# Mutating a minibinder against SdpR

The target is the bacterial transcriptional repressor SdpR.

Target sequence: MVEDSERLDTIFHALSDPTRRAMLNGLARGPCNVGDLAAPFDMSLAAASKHIKVLEKAGLVKRSVQGRTHVCSLDALPMHAGVEWMRHYEKFWNQQLDVLEALLVAEDRGEAKKQTETNTDAKKKGSKS

Starting binder sequence: MSARELIKAIKENQSEIIDGLEEMFDAIAKGEYSEEMEKKWDQVKAGITKQFKLLEELEKILQ

This is the structural model for those sequences.
């Protein structure tokens, strides 16, 4: 996971494009060649290949060359690793926010305590008889 | 919103963003329908935008 700070960045870049997300969904149904993967999108094979290279860079697509045929398959492991990284980061962030919240609560209680002490002092003066 | 209310919202929204990403990634791994994947991505993007707004509001209150 940590090894892949750059890989996580490339994963989010790869997923930012709706065409690439749709391509991944197609590959989840099974490996297919570039032509079959491109067919629903009414684009050239060259354009499709550029999208697939972005997905390969992110580790989300593996390519196997069988003669003249390029067979693409989905690799979901980098996405799983990305979620694990984000869960660890979330835990860290929540700890920092909990510290901030505790400080805000202490400030509120400090203000209320000052008002209570002020009222107690006034009440003590008034009951001094 | 108070600073404490913003902190709670930030934590909840952060969890929702990560849950949405996990659901989307699981859907991709299982070969689920493309429309479902797009809904999860749209939810994640909206959540990220909301997170930046919540953090900006908190910063204004604290400073």
């Amino acid at each position: 996971m940590v090894e892949d700070s750059e890989r996580l960045d490339t994963i989010f870049h790869a997923l930012s494009d709706p065409t690439r997300r749709a391509m991944l969904n197609g590959l989840a149904r099974g490996p297919c060649n570039v032509g079959d993967l491109a067919a629903p999108f009414d684009m050239s094979l060259a354009a499709a290949s550029k999208h697939i290279k972005v997905l390969e860079k992110a580790g989300l697509v593996k390519r196997s060359v069988q003669g003249r045929t390029h067979v693409c398959s989905l690799d979901a492991l980098p996405m799983h690793a990305g979620v694990e990284w984000m869960r660890h980061y979330e835990k860290f962030w929540n700890q920092q926010l909990d510290v901030l919240e505790a400080l805000l609560v202490a400030e509120d209680r400090g203000e209320a305590k000052k008002q209570t002490e002020t009222n107690t002092d006034a009440k003590k003066k008034g009951s001094k008889s | 919103m108070s600073a404490r209310e913003l902190i709670k919202a930030i934590k909840e929204n952060q969890s929702e963003i990560i849950d949405g990403l996990e659901e989307m990634f699981d859907a991709i791994a299982k070969g689920e329908y493309s429309e479902e994947m797009e809904k999860k991505w749209d939810q994640v993007k909206a959540g990220i935008t909301k997170q930046f707004k919540l953090l900006e509001e908190l910063e204004k209150i604290l400073q």

All structures here are predicted, and each binding outcome is computed from the modelled interface rather than measured.

## Q14->R, F25->R and Y33->F

What do Q14->R, F25->R and Y33->F do to the starting binder? Predicted binding is greatly reduced. Originally, binder Q14 rests against target E90 and W93 and hydrogen-bonds to N94, binder F25 sits among target L15, M79 and V83, and binder Y33 grazes target N25. The mutant cannot be placed reliably. Putting a charge into the greasy site around position 25 is a plausible cause, though the three mutations cannot be separated.

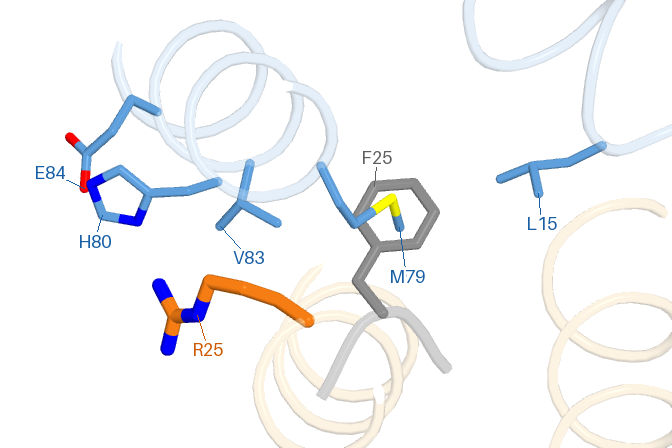
F25->R near target L15, M79 and V83, with the old side chain in gray, the new one in orange and target residues in blue. Throughout, dashed lines are the polar contacts of just the one model drawn; a bond that most other predictions lack is treated as absent in the text.

## E38->P

How does E38->P, in the binder's second helix, fare? It is predicted to be strongly deleterious. Binder E38 forms a salt bridge with target R21, and the mutant has no dependable bound structure. Proline removes the charge and tends to disrupt helices, so either effect could be responsible.

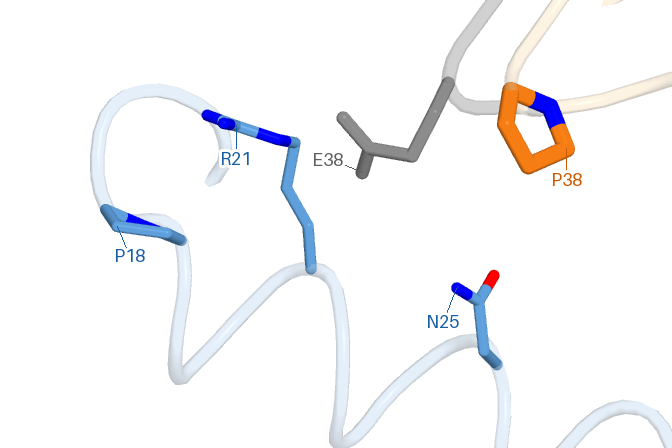
E38->P with target P18, R21 and N25.

## K11->G and L62->R

What about pairing K11->G with L62->R? The predicted effect is strongly negative, and the starting design stays. Binder K11 lies along target N94 and L97 and forms a salt bridge with D98, while binder L62 touches target L100. The mutant's placement is uncertain, but glycine may cost both contacts and helix stability, and arginine may suit a leucine neighbor poorly.

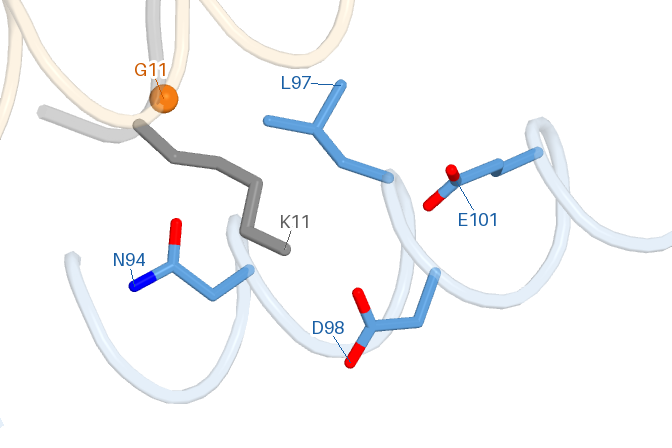
K11->G with target N94, L97 and D98.

## L21->T and F25->I

Do L21->T and F25->I, both in the first helix, make a difference? Predicted binding is improved, making this the best design so far. Binder residue 21 keeps target M86 but loses F12, and binder residue 25 keeps target L15 and M79 but loses V83. Nearby, binder M24 gains target L15 and binder W41 gains target F12, although binder I28 leaves target M79. The smaller side chains may let their neighbors settle differently, but neither mutation can take the credit alone.

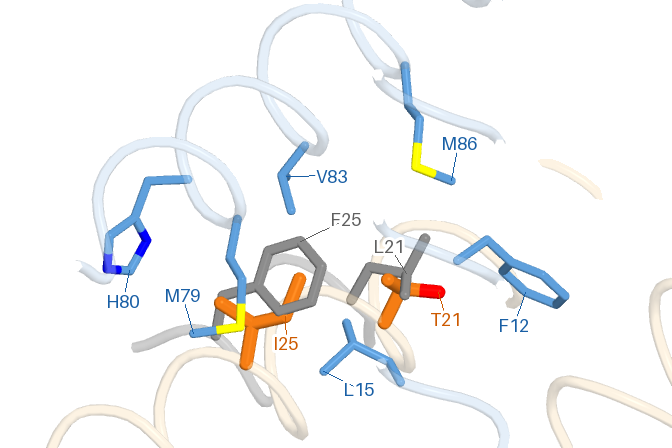
L21->T and F25->I with target F12, L15, M79, V83 and M86.

## I28->D, K30->V and W41->D

What follows from adding I28->D, K30->V and W41->D? Predicted binding is sharply reduced. Beforehand, binder I28 contacts target R21 and L24, binder W41 contacts target F12 and R21, and binder K30 only brushes target A28. No trustworthy complex emerges for the mutant. Although aspartate complements the charge of target R21, it probably cannot replace these larger nonpolar surfaces.

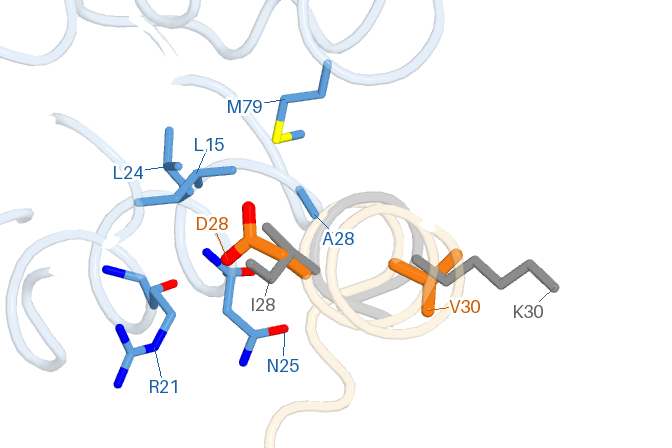
I28->D and K30->V, laid onto the earlier design's pose, with target R21, L24 and A28.

## A29->F and L62->Y

How do two aromatic mutations, A29->F and L62->Y, turn out? Together they are predicted to be highly deleterious. Binder A29 lightly touches target A28, L74, A76 and H80, and binder L62 meets target L100. Either site might lack room for a ring, but without a reliable model of the mutant complex, that remains a guess.

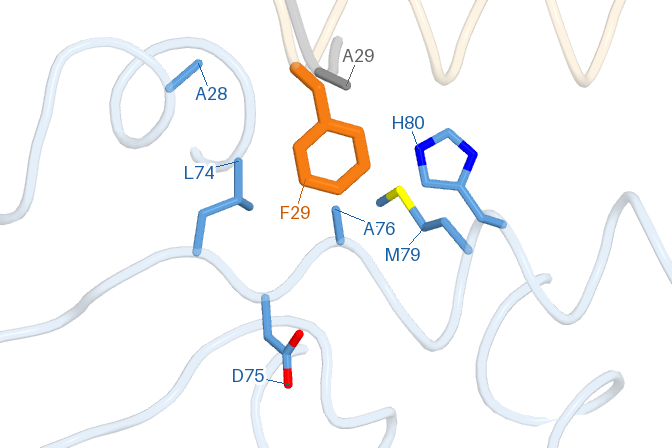
A29->F with target A28, L74, A76 and H80.

## W41->Y

What does W41->Y do by itself? Predicted binding is essentially unchanged, and tryptophan stays. Tyrosine still leans on target R21 but no longer reaches F12, and binder M24 loses target L15. A smaller aromatic ring appears adequate in this design despite those losses.

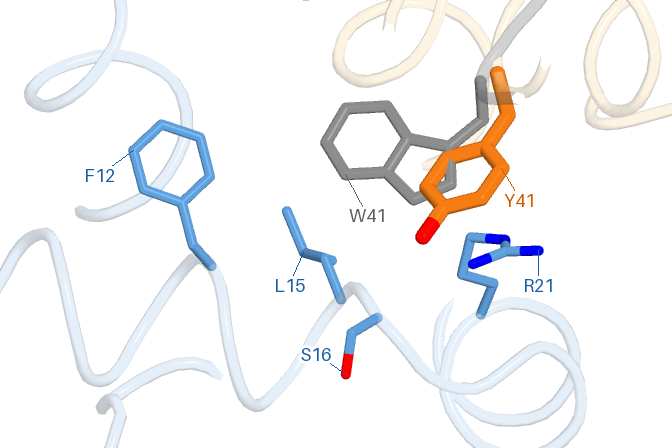
W41->Y with target F12, L15 and R21.

## M24->F and A27->G

Where do M24->F and A27->G lead? Their predicted effect is negative. Binder residue 24 trades target L15 for R21, while binder residue 27 only skims target N25 either way. Binder I25 also loses target L15, and binder W41 loses target R21. The new ring may disturb its neighbors' packing, or glycine may loosen the first helix.

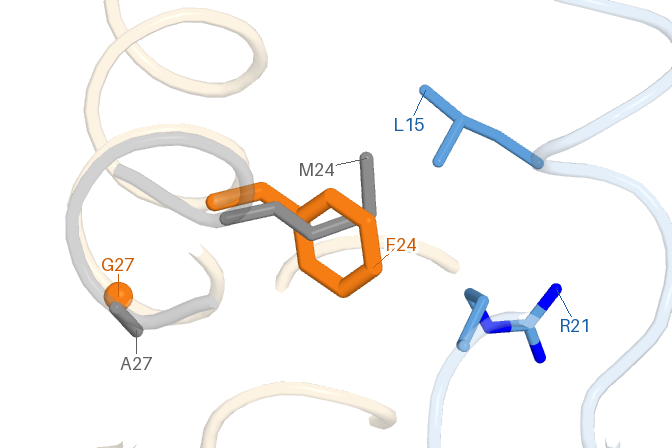
M24->F and A27->G with target L15 and R21.

## Y33->M

What happens with Y33->M in the binder's loop? It is predicted to be beneficial and is carried forward alongside T21 and I25. In the preceding design, the tyrosine packs against and hydrogen-bonds to target R21, and also contacts N25. Methionine gives up target R21 but retains the packing and backbone hydrogen bond with N25. Binder K45 also ends up near the like charge of target R21, so the contacts do not explain the gain.

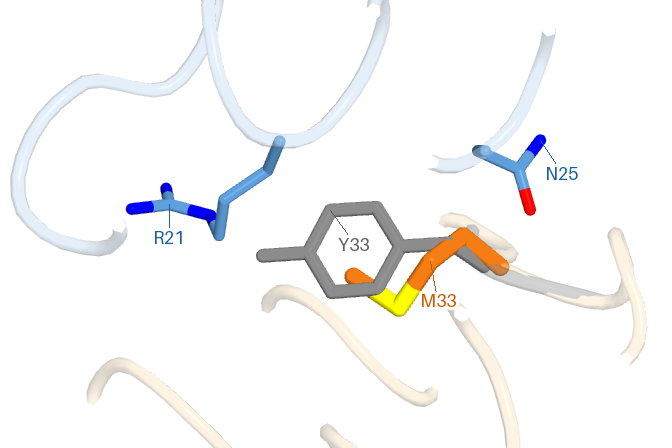
Y33->M with target R21 and N25.

## I18->V and W41->Y

How does the design respond to I18->V with W41->Y? Predicted binding is reduced. Binder residue 18 keeps target M86 and R87 but loses E90. Binder residue 41 stays against target R21 and exchanges packing on F12 for a hydrogen bond to the backbone of S16, while binder M24 loses target L15. Thinner packing at both sites may add up. W41->Y alone is neutral in an earlier design, but the loop has since changed, so I18->V cannot simply be blamed.

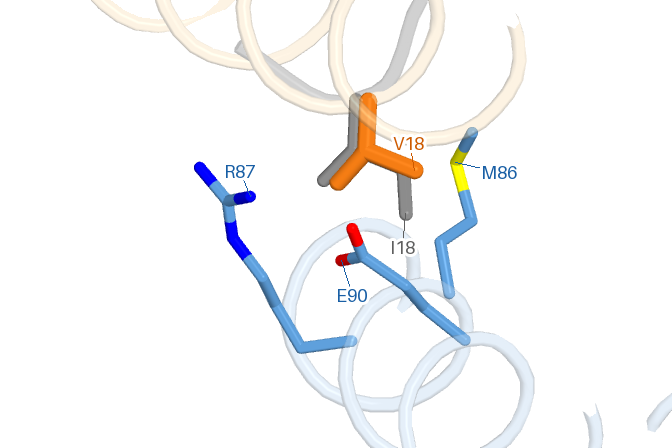
I18->V with target M86, R87 and E90.

## A3->S and I28->T

What comes of introducing two hydroxyl groups through A3->S and I28->T? The predicted effect is large and negative. Binder residue 3 remains at the fringe, near target L104. Binder residue 28 holds on to target L24 but loses R21, and binder M24 loses target L15. New contacts from binder L58 and L62 to target L100 and L104 do not compensate. The smaller, more polar side chain at 28 is the likelier culprit, though it is not tested alone.

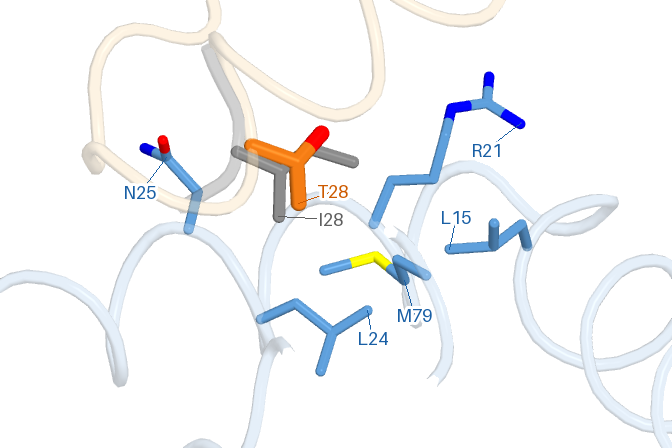
I28->T with target L15, R21 and L24.

## M33->Q

Does M33->Q shift the balance? It is predicted to be deleterious, so methionine remains. Glutamine makes no lasting contact, giving up both the packing and the backbone hydrogen bond with target N25. Binder M37 picks up target R21, but binder T21, M24 and I28 all lose packing. The two side chains are similar in length, which suggests that methionine's nonpolar character helps position the loop.

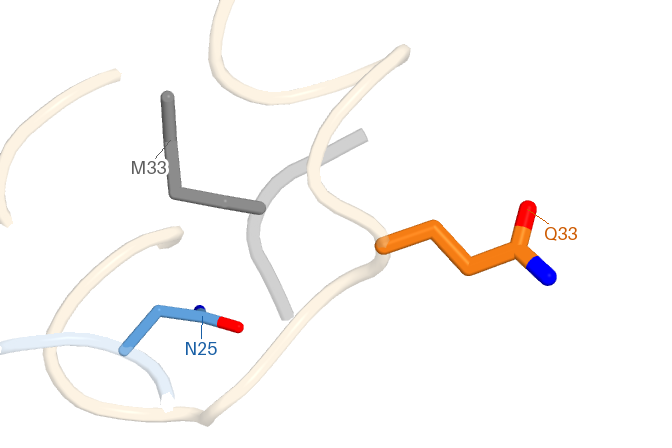
M33->Q with target N25.

## Q14->L and I18->V

What if Q14->L accompanies I18->V? Predicted binding is improved, and both mutations join the best design so far. Binder Q14 contacts target E90 and W93 and hydrogen-bonds to N94, whereas leucine lies against target Y89 and E90. Binder V18 this time keeps target M86, R87 and E90. In addition, binder R4 gains target L104 and binder I25 gains target V83. Leucine may seat the first helix better, and valine's presence in mutants with opposite outcomes shows how much the accompanying mutation can matter.

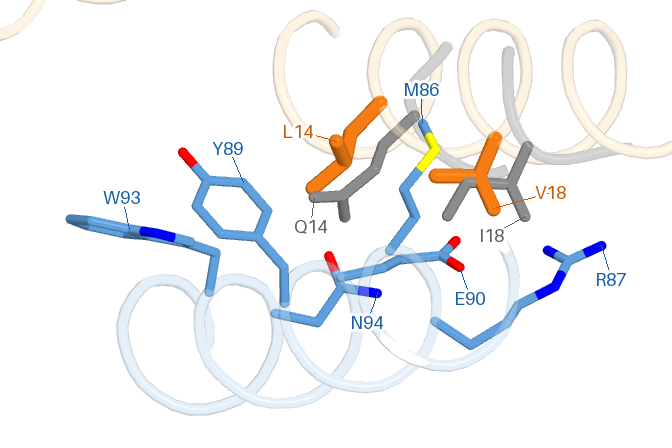
Q14->L and I18->V with target M86, R87, Y89, E90 and W93.

## R4->L

What is the effect of R4->L, near the binder's N terminus? It is predicted to be neutral and is not adopted here. Arginine forms a salt bridge with target E101 and rests on L104 and V105. Leucine packs against the same target residues without the charge, suggesting that nonpolar contact can stand in for this salt bridge.

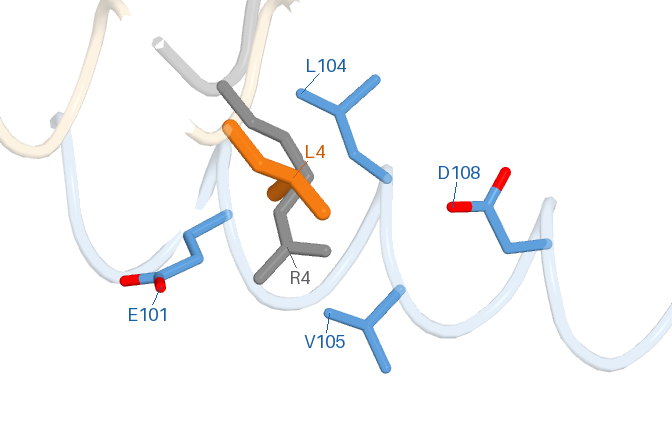
R4->L with target E101, L104 and V105.

## I7->L and D19->T

How do I7->L and D19->T compare with the best design so far? They reduce predicted binding. Binder residue 7 touches target L97, L100 and E101 in either form. Binder D19, however, has a salt bridge with target R87, and threonine offers no stable contact in its place. That loss is the most visible explanation, although leucine's different shape could contribute.

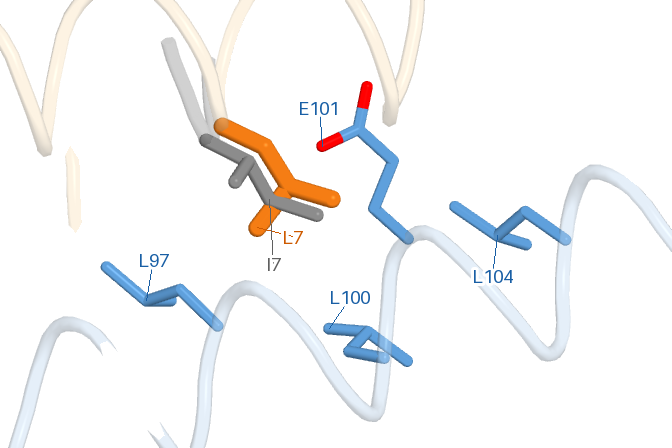
I7->L with target L97, L100 and E101.

## G31->Q and L62->M

What do G31->Q and L62->M bring? This mutant is predicted to be strongly deleterious. Where binder G31 hardly meets the target, glutamine contacts target A28 and R29 and hydrogen-bonds to the A28 backbone. Binder residue 62 moves from target L100 to L104, and binder W41 and I48 gain contacts too. However, binder E32 and M33 lose their backbone hydrogen bonds to target N25, and binder I28 loses target R21. Glycine may permit a loop shape worth more than the new contacts, though L62->M could also be at fault.

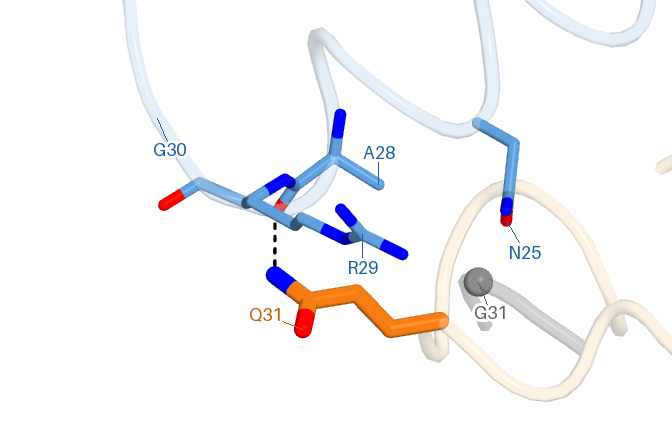
G31->Q with target N25, A28 and R29.

## E22->Y and W41->D

How does E22->Y fare together with W41->D? Predicted binding is heavily reduced. Binder E22 normally touches target V83 and forms a salt bridge with R87, while binder W41 covers target F12. The mutant has no convincing bound arrangement. Removing either the salt bridge or the aromatic packing could account for this.

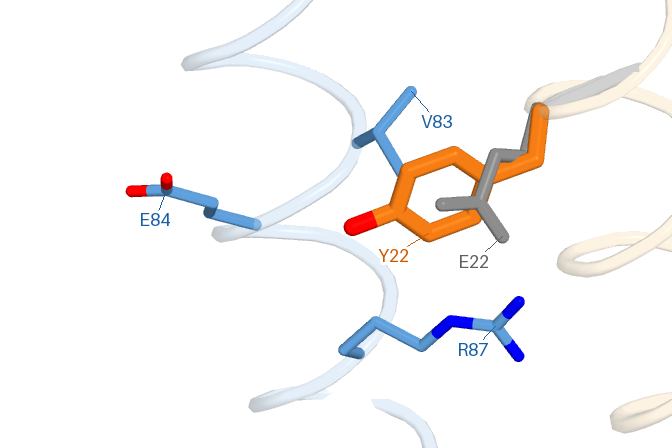
E22->Y, laid onto the earlier design's pose, with target V83, E84 and R87.

## R4->L, M24->V and I25->F

What results from combining R4->L, M24->V and I25->F? The predicted effect is positive, and all three are kept. Binder L4 again replaces the salt bridge to target E101 with packing. Binder M24 is by now only grazing target L15 and R21, and valine makes no consistent contact. The restored binder F25 keeps target L15, M79 and V83 and adds I11. Binder I28 shifts from target R21 to L15, and binder W41 both packs against target L15 and hydrogen-bonds to its backbone. A smaller residue 24 may help this cluster close around the ring, but the gain belongs to the combination.

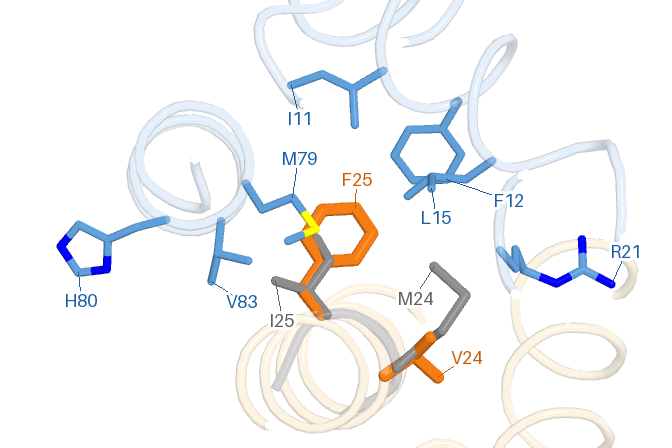
M24->V and I25->F with target I11, L15, M79 and V83.

## The resulting design

This last mutant is the best overall, with predicted binding greatly improved over the start. It carries R4->L, Q14->L, I18->V, L21->T, M24->V and Y33->M.

Final binder sequence: MSALELIKAIKENLSEIVDGTEEVFDAIAKGEMSEEMEKKWDQVKAGITKQFKLLEELEKILQ

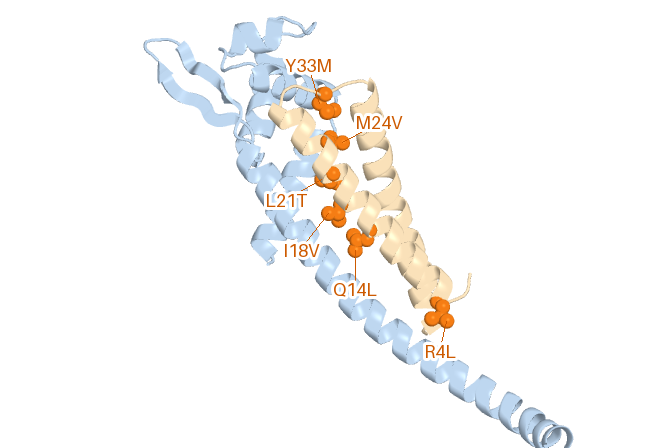
The whole final complex, with the target in pale blue, the binder in pale orange and side chains that differ from the start as orange spheres.

## What SdpR wants from a binder

The predictions favor a long, mostly nonpolar face on the first helix. Binder F25 and I28 cover the patch formed by target I11, L15, L24, M79 and V83, with binder W41 joining from the second helix. Position 25 accepts phenylalanine or isoleucine, depending on context, and position 41 suits an aromatic ring. Further along, modest side chains at binder 18 and 21 meet target M86, binder L14 meets target E90 and W93, and binder L4, I7 and L62 cover the target's stretch from L97 to V105.

Around this face, the favored designs keep salt bridges from binder K11 to target D98, from binder D19 and E22 to target R87, and from binder E38 to target R21. The one from binder position 4 appears dispensable. The binder's loop does best with G31 and M33, holding its backbone hydrogen bonds to target N25.

The predictions argue against proline at binder position 38 and glutamine at 33. They also disfavor mutants with charges at 25, 28, 41 or 62, threonine at 28, bulky rings at 24 or 29, or new glycines in the first helix, though that evidence comes from combined mutations. Extra contacts alone do not ensure better predicted binding, particularly when existing packing and hydrogen bonds are lost in exchange.